# Design review: a minibinder against a DUF937 domain-containing protein

The target is a DUF937 domain-containing protein from Xanthomonadaceae.

Target sequence: MNSNLESLAQQLSTHGNAPVPPEARQQVEQIVQQAPPQALSAGLQDAFNSDQTPPFAQMVGQLFGHANEQQKSGILGALLGGLGGASHPVVQQAGIDPNAPARATPQQVEQIAQQAQQQNPGIVGQMSQFYAQHPTLVKSLGGMALAVMLGRMHGSTRH

Starting binder, the first reference: SKEEFIDALYGLRGKLELGILSKENFEEMAKRIREEASKYGERLRELVEKFIELVEKARKEPPKAAEYYDEIRKALSDVLEELNSQ

Computed backbone of the complex, before any changes:
Amino acid sequence: MNSNLESLAQQLSTHGNAPVPPEARQQVEQIVQQAPPQALSAGLQDAFNSDQTPPFAQMVGQLFGHANEQQKSGILGALLGGLGGASHPVVQQAGIDPNAPARATPQQVEQIAQQAQQQNPGIVGQMSQFYAQHPTLVKSLGGMALAVMLGRMHGSTRH
Amino acid sequence: SKEEFIDALYGLRGKLELGILSKENFEEMAKRIREEASKYGERLRELVEKFIELVEKARKEPPKAAEYYDEIRKALSDVLEELNSQ
């Protein structure tokens, strides 16, 4: 990772949790599309775990709102699969209909993700790997999350 | 597109894990995944077939489906690693 990436990360961080300008978002998307998947996954894991960014579950819920129908099935499946599937009590508690995953709200998905984080020690890594394959979702992260992600990617790009 | 292919792979697994993957839906989605995989080399096609077989196996055994989830996740990871190496 070069000094241009460090400069972009610093610029992105000035936006806090707010969306970044379209030009910066396009630059991030280009970087994400060309990055090794393991490096992107490590960066996303840092962004999900940072105390400078929203909690993991809130970020997953917000990203769910930007997902298409197939991606929504994938996100909910990943969260619930680690809990043994859609029979887990949190599904009824959150009010999610597994037959209609596209109708779930960000708040309902946040509740599922909170339970998954408590009971599935690998869930942050698993979701980071999922989003690493979806650059069109990743570019929707807030500026601080993108900055954290790019900073870690610099340290991880060799492997 | 490659992202649409990846969406389909995760979507198939997601529907299984949500318990909403019917036989008809599986057959339709598997056909589309195989058609897209045919655009790549034999190694990717072999990995995709292993993934599809595991999903079908889990779909046919609903009380035991969760026992297959780790194998299915590994199989999908292998597909994605090969796909991203292209």
């Amino acid at each position: 990772m070069n000094s241009n990436l460090e400069s972009l990360a610093q610029q992105l961080s000035t936006h806090g949790n707010a969306p970044v300008p379209p030009e910066a978002r396009q630059q991030v998307e280009q970087i994400v599309q060309q990055a090794p998947p393991q490096a992107l996954s490590a960066g996303l894991q840092d962004a999900f775990n940072s105390d400078q960014t929203p909690p993991f579950a809130q970020m997953v819920g917000q990203l769910f709102g930007h997902a298409n129908e197939q991606q929504k099935s994938g996100i909910l499946g990943a969260l619930l699969g680690g809990l043994g599937g859609a029979s887990h009590p949190v599904v009824q508690q959150a009010g999610i209909d597994p037959n209609a995953p596209a109708r779930a709200t960000p708040q309902q998905v946040e509740q599922i993700a909170q339970q998954a984080q408590q009971q599935n020690p690998g869930i942050v890594g698993q979701m980071s790997q999922f989003y690493a394959q979806h650059p069109t979702l990743v570019k929707s992260l807030g500026g601080m999350a993108l900055a954290v992600m790019l900073g870690r990617m610099h340290g991880s790009t060799r492997h | 597109s490659k992202e649409e292919f990846i969406d389909a792979l995760y979507g198939l697994r997601g529907k299984l894990e949500l318990g909403i993957l019917s036989k008809e839906n599986f057959e339709e989605m598997a056909k589309r995944i195989r058609e897209e995989a045919s655009k790549y080399g034999e190694r990717l096609r072999e990995l995709v077939e292993k993934f599809i077989e595991l999903v079908e196996k889990a779909r046919k055994e609903p009380p035991k489906a969760a026992e297959y989830y780790d194998e299915i996740r590994k199989a999908l990871s292998d597909v994605l690693e090969e796909l991203n190496s292209q």

The structures and the binding outcomes below are all computed; no measured affinity stands behind any of them.

## 1. E3A + A8Y + E17Q

This variant combined three edits on the binder's first helix, and it was predicted to bind far more weakly than the starting design, which stayed the reference. Glu3 had hydrogen-bonded to target Thr136; Ala3 made no lasting contact. Gln17 kept target Gly77 but lost Gly81, while Tyr8, like Ala8, only grazed Gln70. Losing the polar end of Glu3 may have contributed, but the three edits cannot be separated.

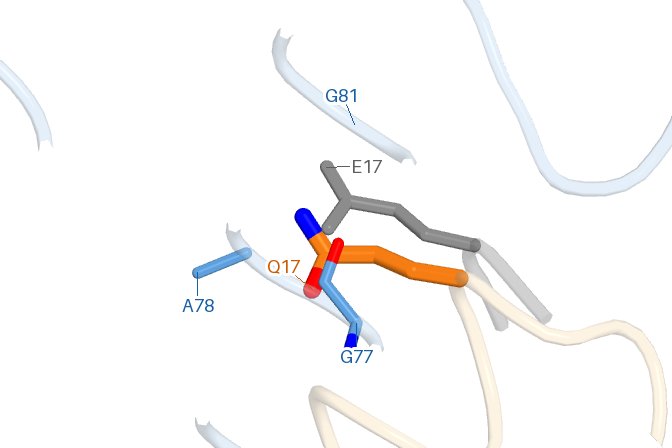
Close-up of E17Q, with target Gly77, Ala78 and Gly81 drawn; the old side chain is gray, the new one orange and the target residues blue. Throughout, dashed lines are the polar contacts of just the one model drawn; the discussion ignores those that don't recur across predictions.

## 2. K15D

A single edit on helix 1, K15D ranked far worse, and the reference was kept. Lys15 had only brushed target Ser73, and with Asp15 the model found no placement it could trust. The edit reverses the side chain's charge and shortens it, which may matter here, but so slight a contact does not explain so large a drop.

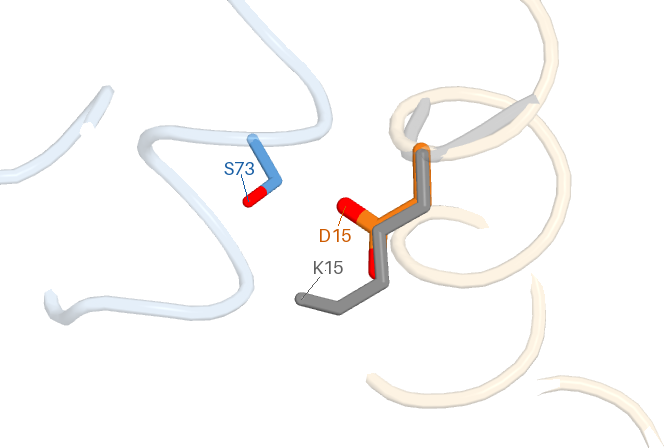
Close-up of K15D, laid onto the earlier design's pose, with target Ser73 drawn.

## 3. I20V + M29R + E81D

With one edit in a loop, one on helix 2 and one on helix 4, this variant came out ahead in the prediction and became the new reference. Val20 touched target Pro98 as well as Asn99, where Ile20 had met only Asn99. Arg29 hydrogen-bonded to target Gln70, which Met29 had merely grazed. Position 81 touched nothing steadily before or after. A charged, polar side chain plausibly suits Gln70 better than methionine, though the gain belongs to the set.

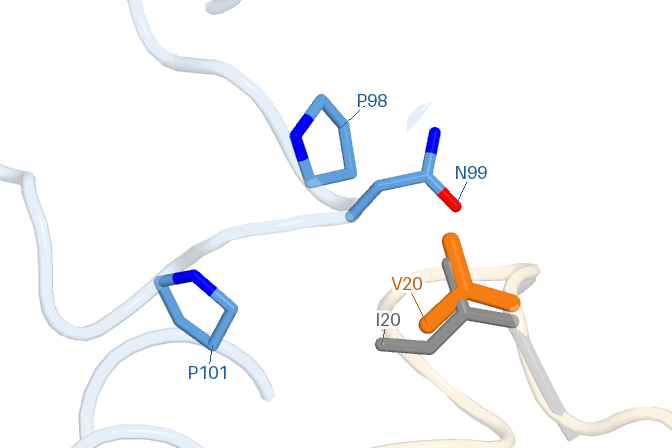
Close-up of I20V, with target Pro98, Asn99 and Pro101 drawn.

## 4. E17A

Tested alone, E17A was inferior by the score, and by a large margin; the reference did not change. Glu17 had lain against target Gly77 and Gly81 from helix 1. With Ala17, no reliable placement emerged. Alanine is much smaller, so the likeliest reading is that this position needs a side chain long enough to cover the glycines.

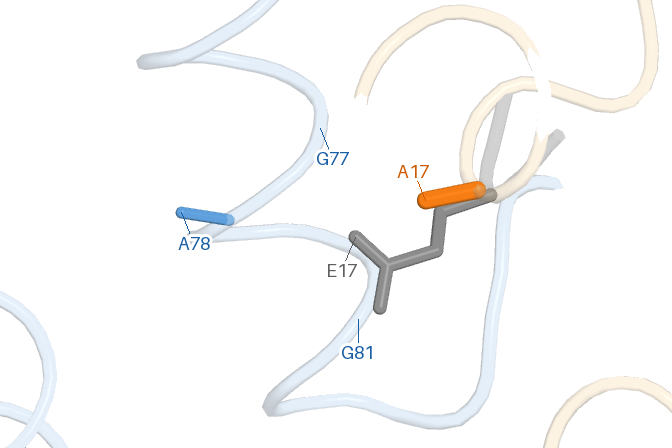
Close-up of E17A, with target Gly77, Ala78 and Gly81 drawn.

## 5. Y10F + E17Q + L80S

The predicted effect of this trio was strongly negative, and the reference stood. Phe10 kept Tyr10's contacts with target Phe130, Gln133 and His134. Gln17 again held Gly77 without Gly81, and Ser80 on helix 4 only skimmed Gln133, which Leu80 had packed against. The unedited Arg73 also lost its hydrogen bonds to Gln126 and the backbone of Ala78. The smaller contact area around positions 17 and 80 may have hurt, but no single edit can be blamed.

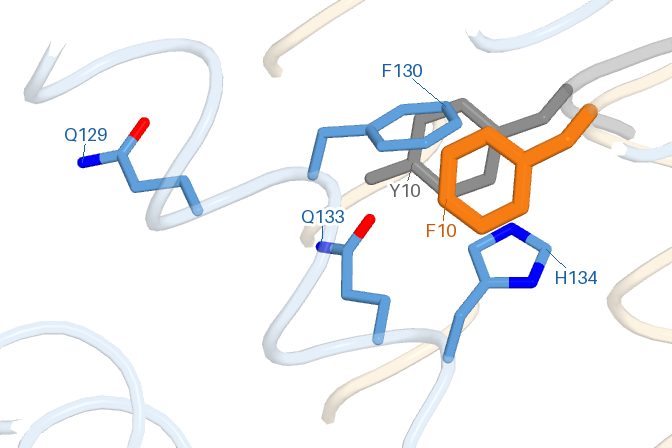
Close-up of Y10F, with target Gln129, Phe130, Gln133 and His134 drawn.

## 6. A66K

This lone edit on helix 4 ranked better and was carried forward as the new reference. Ala66 had sat at the fringe of the interface, just reaching target Gly84, and Lys66 did much the same. The contacts therefore do not account for the gain. Lysine is longer and positively charged, but how that helped is not visible.

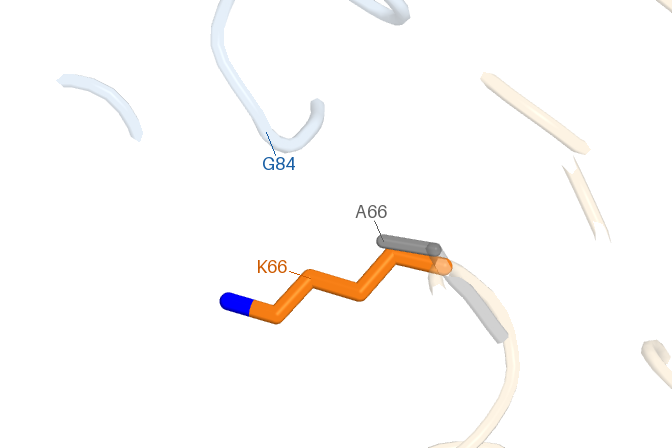
Close-up of A66K, with target Gly84 drawn.

## 7. E17I + K31R + P63G

This variant was predicted to bind more tightly than the reference and replaced it. Glu17 had covered target Gly77 and Gly81; Ile17 covered both and added Leu80, while its backbone hydrogen-bonded with the backbone of Ala86. Tyr69, unedited, now also reached Gly84 and Gly85, although Arg73 lost its bond to the backbone of Ala78. Positions 31 and 63 had no steady target contact in either design. A greasy side chain plausibly suits a surface of glycine and leucine, but the edits were not tested apart.

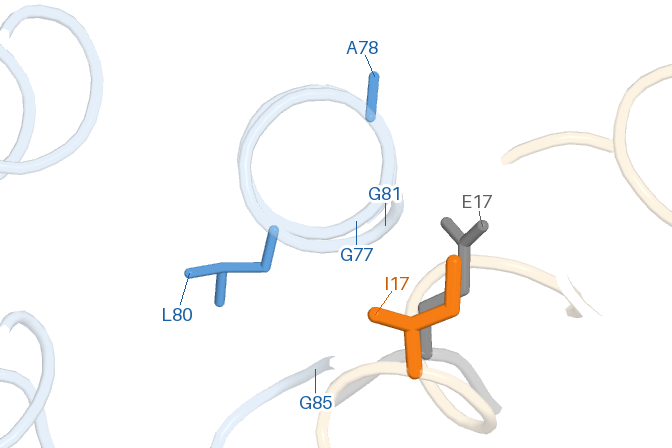
Close-up of E17I, with target Gly77, Ala78, Leu80, Gly81 and Gly85 drawn.

## 8. L80N

On its own, L80N left the prediction essentially level, and the reference was retained. Leu80, on helix 4, had just grazed target Gln133; Asn80 packed against it more fully. Glu3 also gained a hydrogen bond to the backbone of Thr136. These additions brought no predicted benefit, which suggests that this edge position tolerates either a greasy or a polar side chain.

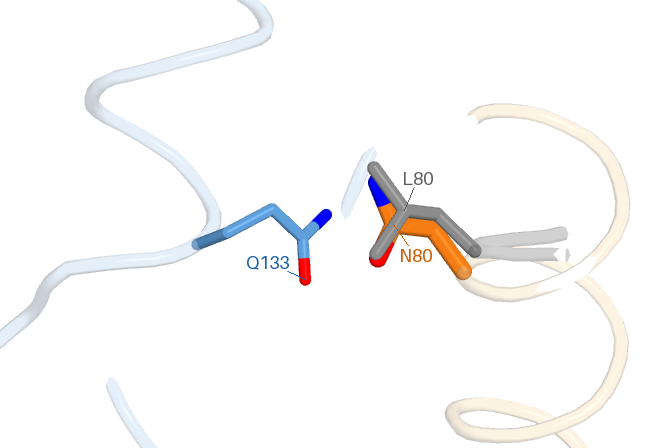
Close-up of L80N, with target Gln133 drawn.

## 9. E3L + I17L + L18F

Three helix 1 edits together fell far behind the reference, which was kept. In the reference, Glu3 bonded to target Thr136, Ile17 covered Gly77, Leu80 and Gly81, and Leu18 filled a site lined by Ser73, Leu76, Pro98 and Pro101. The variant gave no dependable placement, so its new contacts cannot be read. Leu3 removed a charge and Phe18 added bulk; either could have hurt, and the trial does not say which.

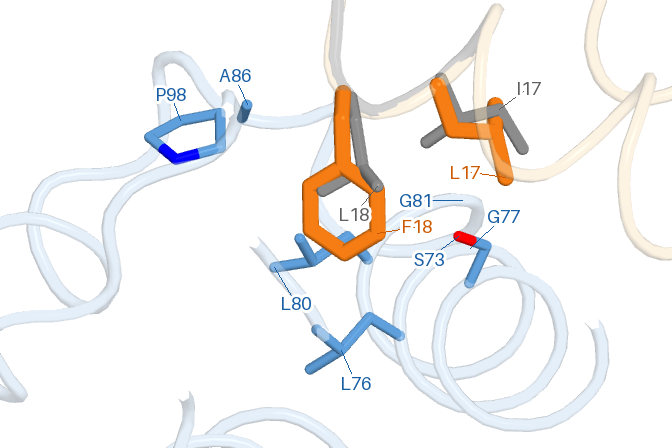
Close-up of L18F and I17L, laid onto the earlier design's pose, with target Ser73, Leu76, Gly77, Leu80, Gly81, Ala86 and Pro98 drawn.

## 10. I17N + V20E + Y69Q

Far worse was the ranking for this set, and the reference held. Asn17 hydrogen-bonded to the backbone of target Gly77 and kept the backbone pairing with Ala86, but lost Leu80 and Gly81. Glu20 only skimmed Pro98 and Asn99, where Val20 had packed. Gln69 barely met Gly81 and no longer reached Gly84 or Gly85, as Tyr69 had. All three edits put polar groups where greasy or aromatic ones had been, a plausible shared cause.

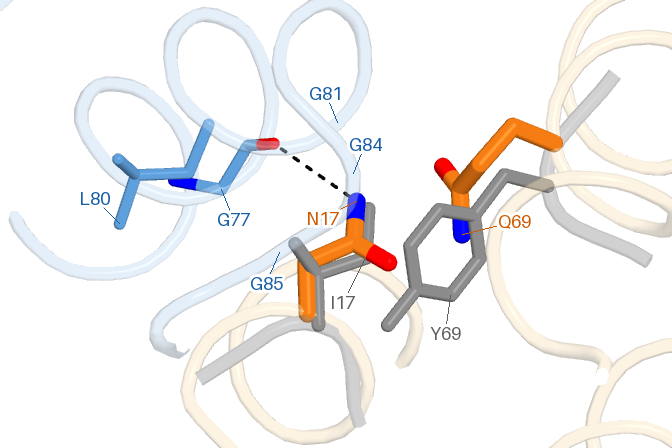
Close-up of I17N and Y69Q, with target Gly77, Leu80, Gly81, Gly84 and Gly85 drawn.

## 11. I6E + G11A + L18I

This helix 1 variant was inferior by the score, plainly though not drastically, so the reference remained. Glu6 still packed on target Gln133, as Ile6 had, and Ala11 rested on Gln70, which Gly11 had only brushed. Ile18 kept Ser73, Leu76 and Pro101 but lost Pro98. Asp7 dropped its bond to Asn68, while Lys15 gained one to Ser73. The different shape of isoleucine may fit the site around position 18 less well, but the edits came together.

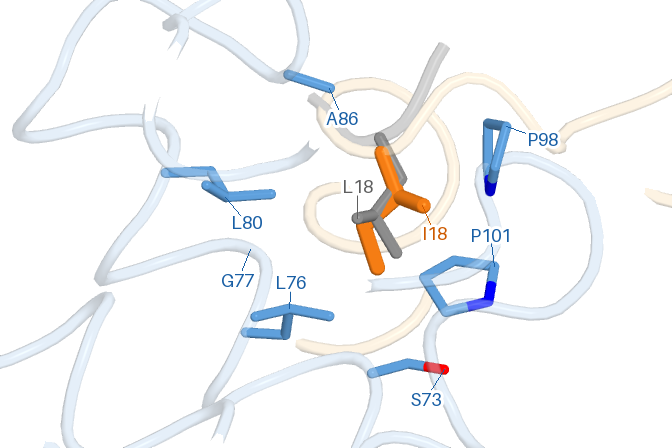
Close-up of L18I, with target Ser73, Leu76, Gly77, Leu80, Ala86, Pro98 and Pro101 drawn.

## 12. D7L

Made alone, D7L had a strongly negative predicted effect, and the reference was unchanged. From helix 1, Asp7 had hydrogen-bonded to target Asn68, Gln71 and His134. Leu7 still packed against Gln70, Gln71 and His134, but it cannot form those side-chain hydrogen bonds. Contact remained while the polar bonds vanished, so the bonds were probably what mattered.

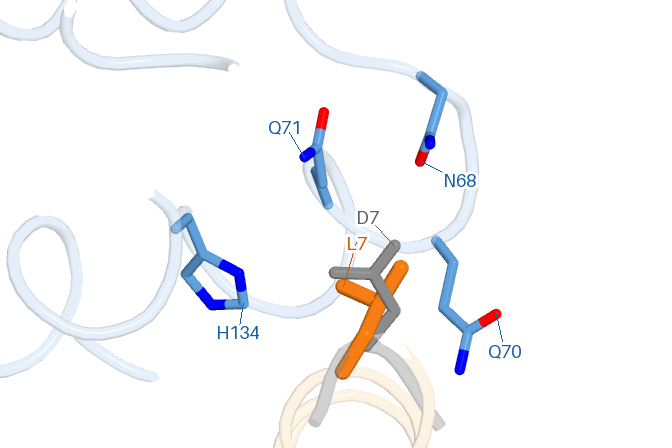
Close-up of D7L, with target Asn68, Gln70, Gln71 and His134 drawn.

## 13. E3D + I6V + L18F

This trio was predicted to bind far more weakly, and the reference stayed in place. Asp3, one carbon shorter than Glu3, only grazed target Pro135 and Thr136 and lost the hydrogen bond. Val6 skimmed Gln133, where Ile6 had packed. Phe18 gave up Ser73 and reached Leu80, Ala86 and Ile96 instead. The shorter side chains at 3 and 6 may have cost contact, but the blame cannot be divided.

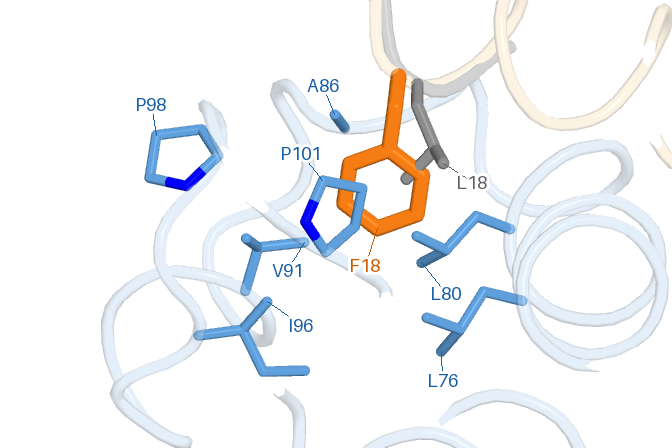
Close-up of L18F, with target Leu76, Leu80, Ala86, Val91, Ile96, Pro98 and Pro101 drawn.

## 14. A8S

A single edit on helix 1, A8S made almost no difference to the prediction, and the reference was kept. Ala8 had lightly touched target Gln70, and Ser8 did the same. Both side chains are small, and the added hydroxyl found no new partner, in keeping with the flat result.

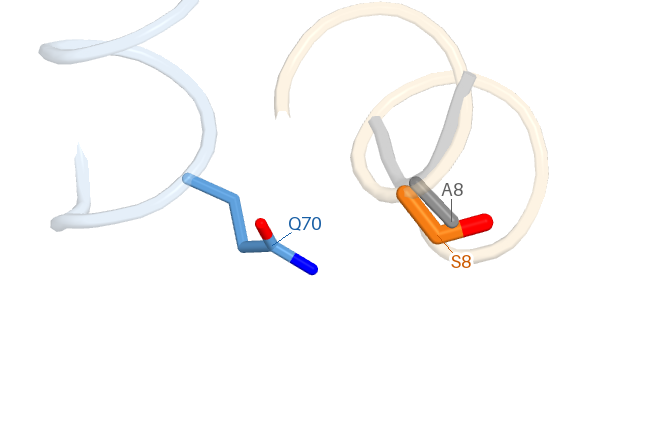
Close-up of A8S, with target Gln70 drawn.

## 15. E3S + G11Q + Y69A

The last variant ranked far worse, leaving the reference as it was. Glu3 had held target Pro135 and Thr136, Gly11 had brushed Gln70 and Ser73, and Tyr69 had covered Gly81, Gly84 and Gly85. No trustworthy placement came back for the edited binder. Ser3 and Ala69 are much smaller than what they replaced, which may have stripped away contact, but the effects are entangled.

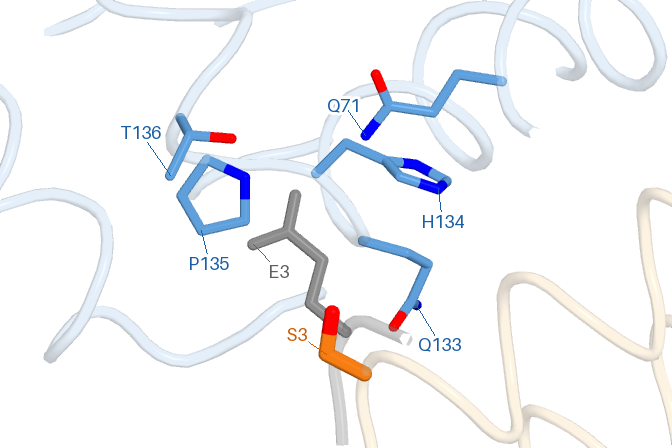
Close-up of E3S, with target Gln71, Gln133, His134, Pro135 and Thr136 drawn.

## The final design

The best design overall was the variant from trial 7, carrying I20V + M29R + E81D, A66K, and E17I + K31R + P63G. It was predicted to bind far more tightly than the starting design.

Final binder sequence: SKEEFIDALYGLRGKLILGVLSKENFEERARRIREEASKYGERLRELVEKFIELVEKARKEPGKAKEYYDEIRKALSDVLDELNSQ

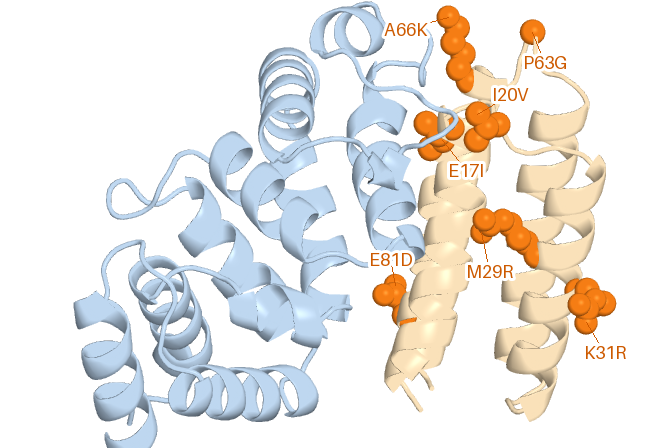
The whole final complex, with the target in pale blue, the binder in pale orange and the side chains that differ from the start as orange spheres.

## What this target wants from a binder

The predictions favor a first helix that is polar at one end and greasy at the other. The clearest polar lesson is Asp7: keep its bonds to target Asn68, Gln71 and His134, since leucine failed there alone. Glu3 belongs beside Thr136; alanine, leucine, aspartate and serine all appeared in losing sets, though never alone.

Position 17 faces target Gly77, Leu80 and Gly81. Alanine failed there by itself, and isoleucine arrived with a gain shared with other edits. At position 18, leucine is the safe choice near Leu76, Pro98 and Pro101; phenylalanine and isoleucine appeared only in losing sets. Valine at 20 and tyrosine at 69 also look worth keeping, with the same doubt.

Lys15 should not become aspartate, even though its contact is slight. Lys66 helped on its own for reasons the contacts do not show, and Arg29 offers a plausible bond to Gln70. Positions 8 and 80 look forgiving of the small change A8S and of L80N, so they are poor places to seek large gains. Above all, the predictions warn against trading Asp7's polar bonds for greasy contact, or shrinking the side chain that covers the glycines.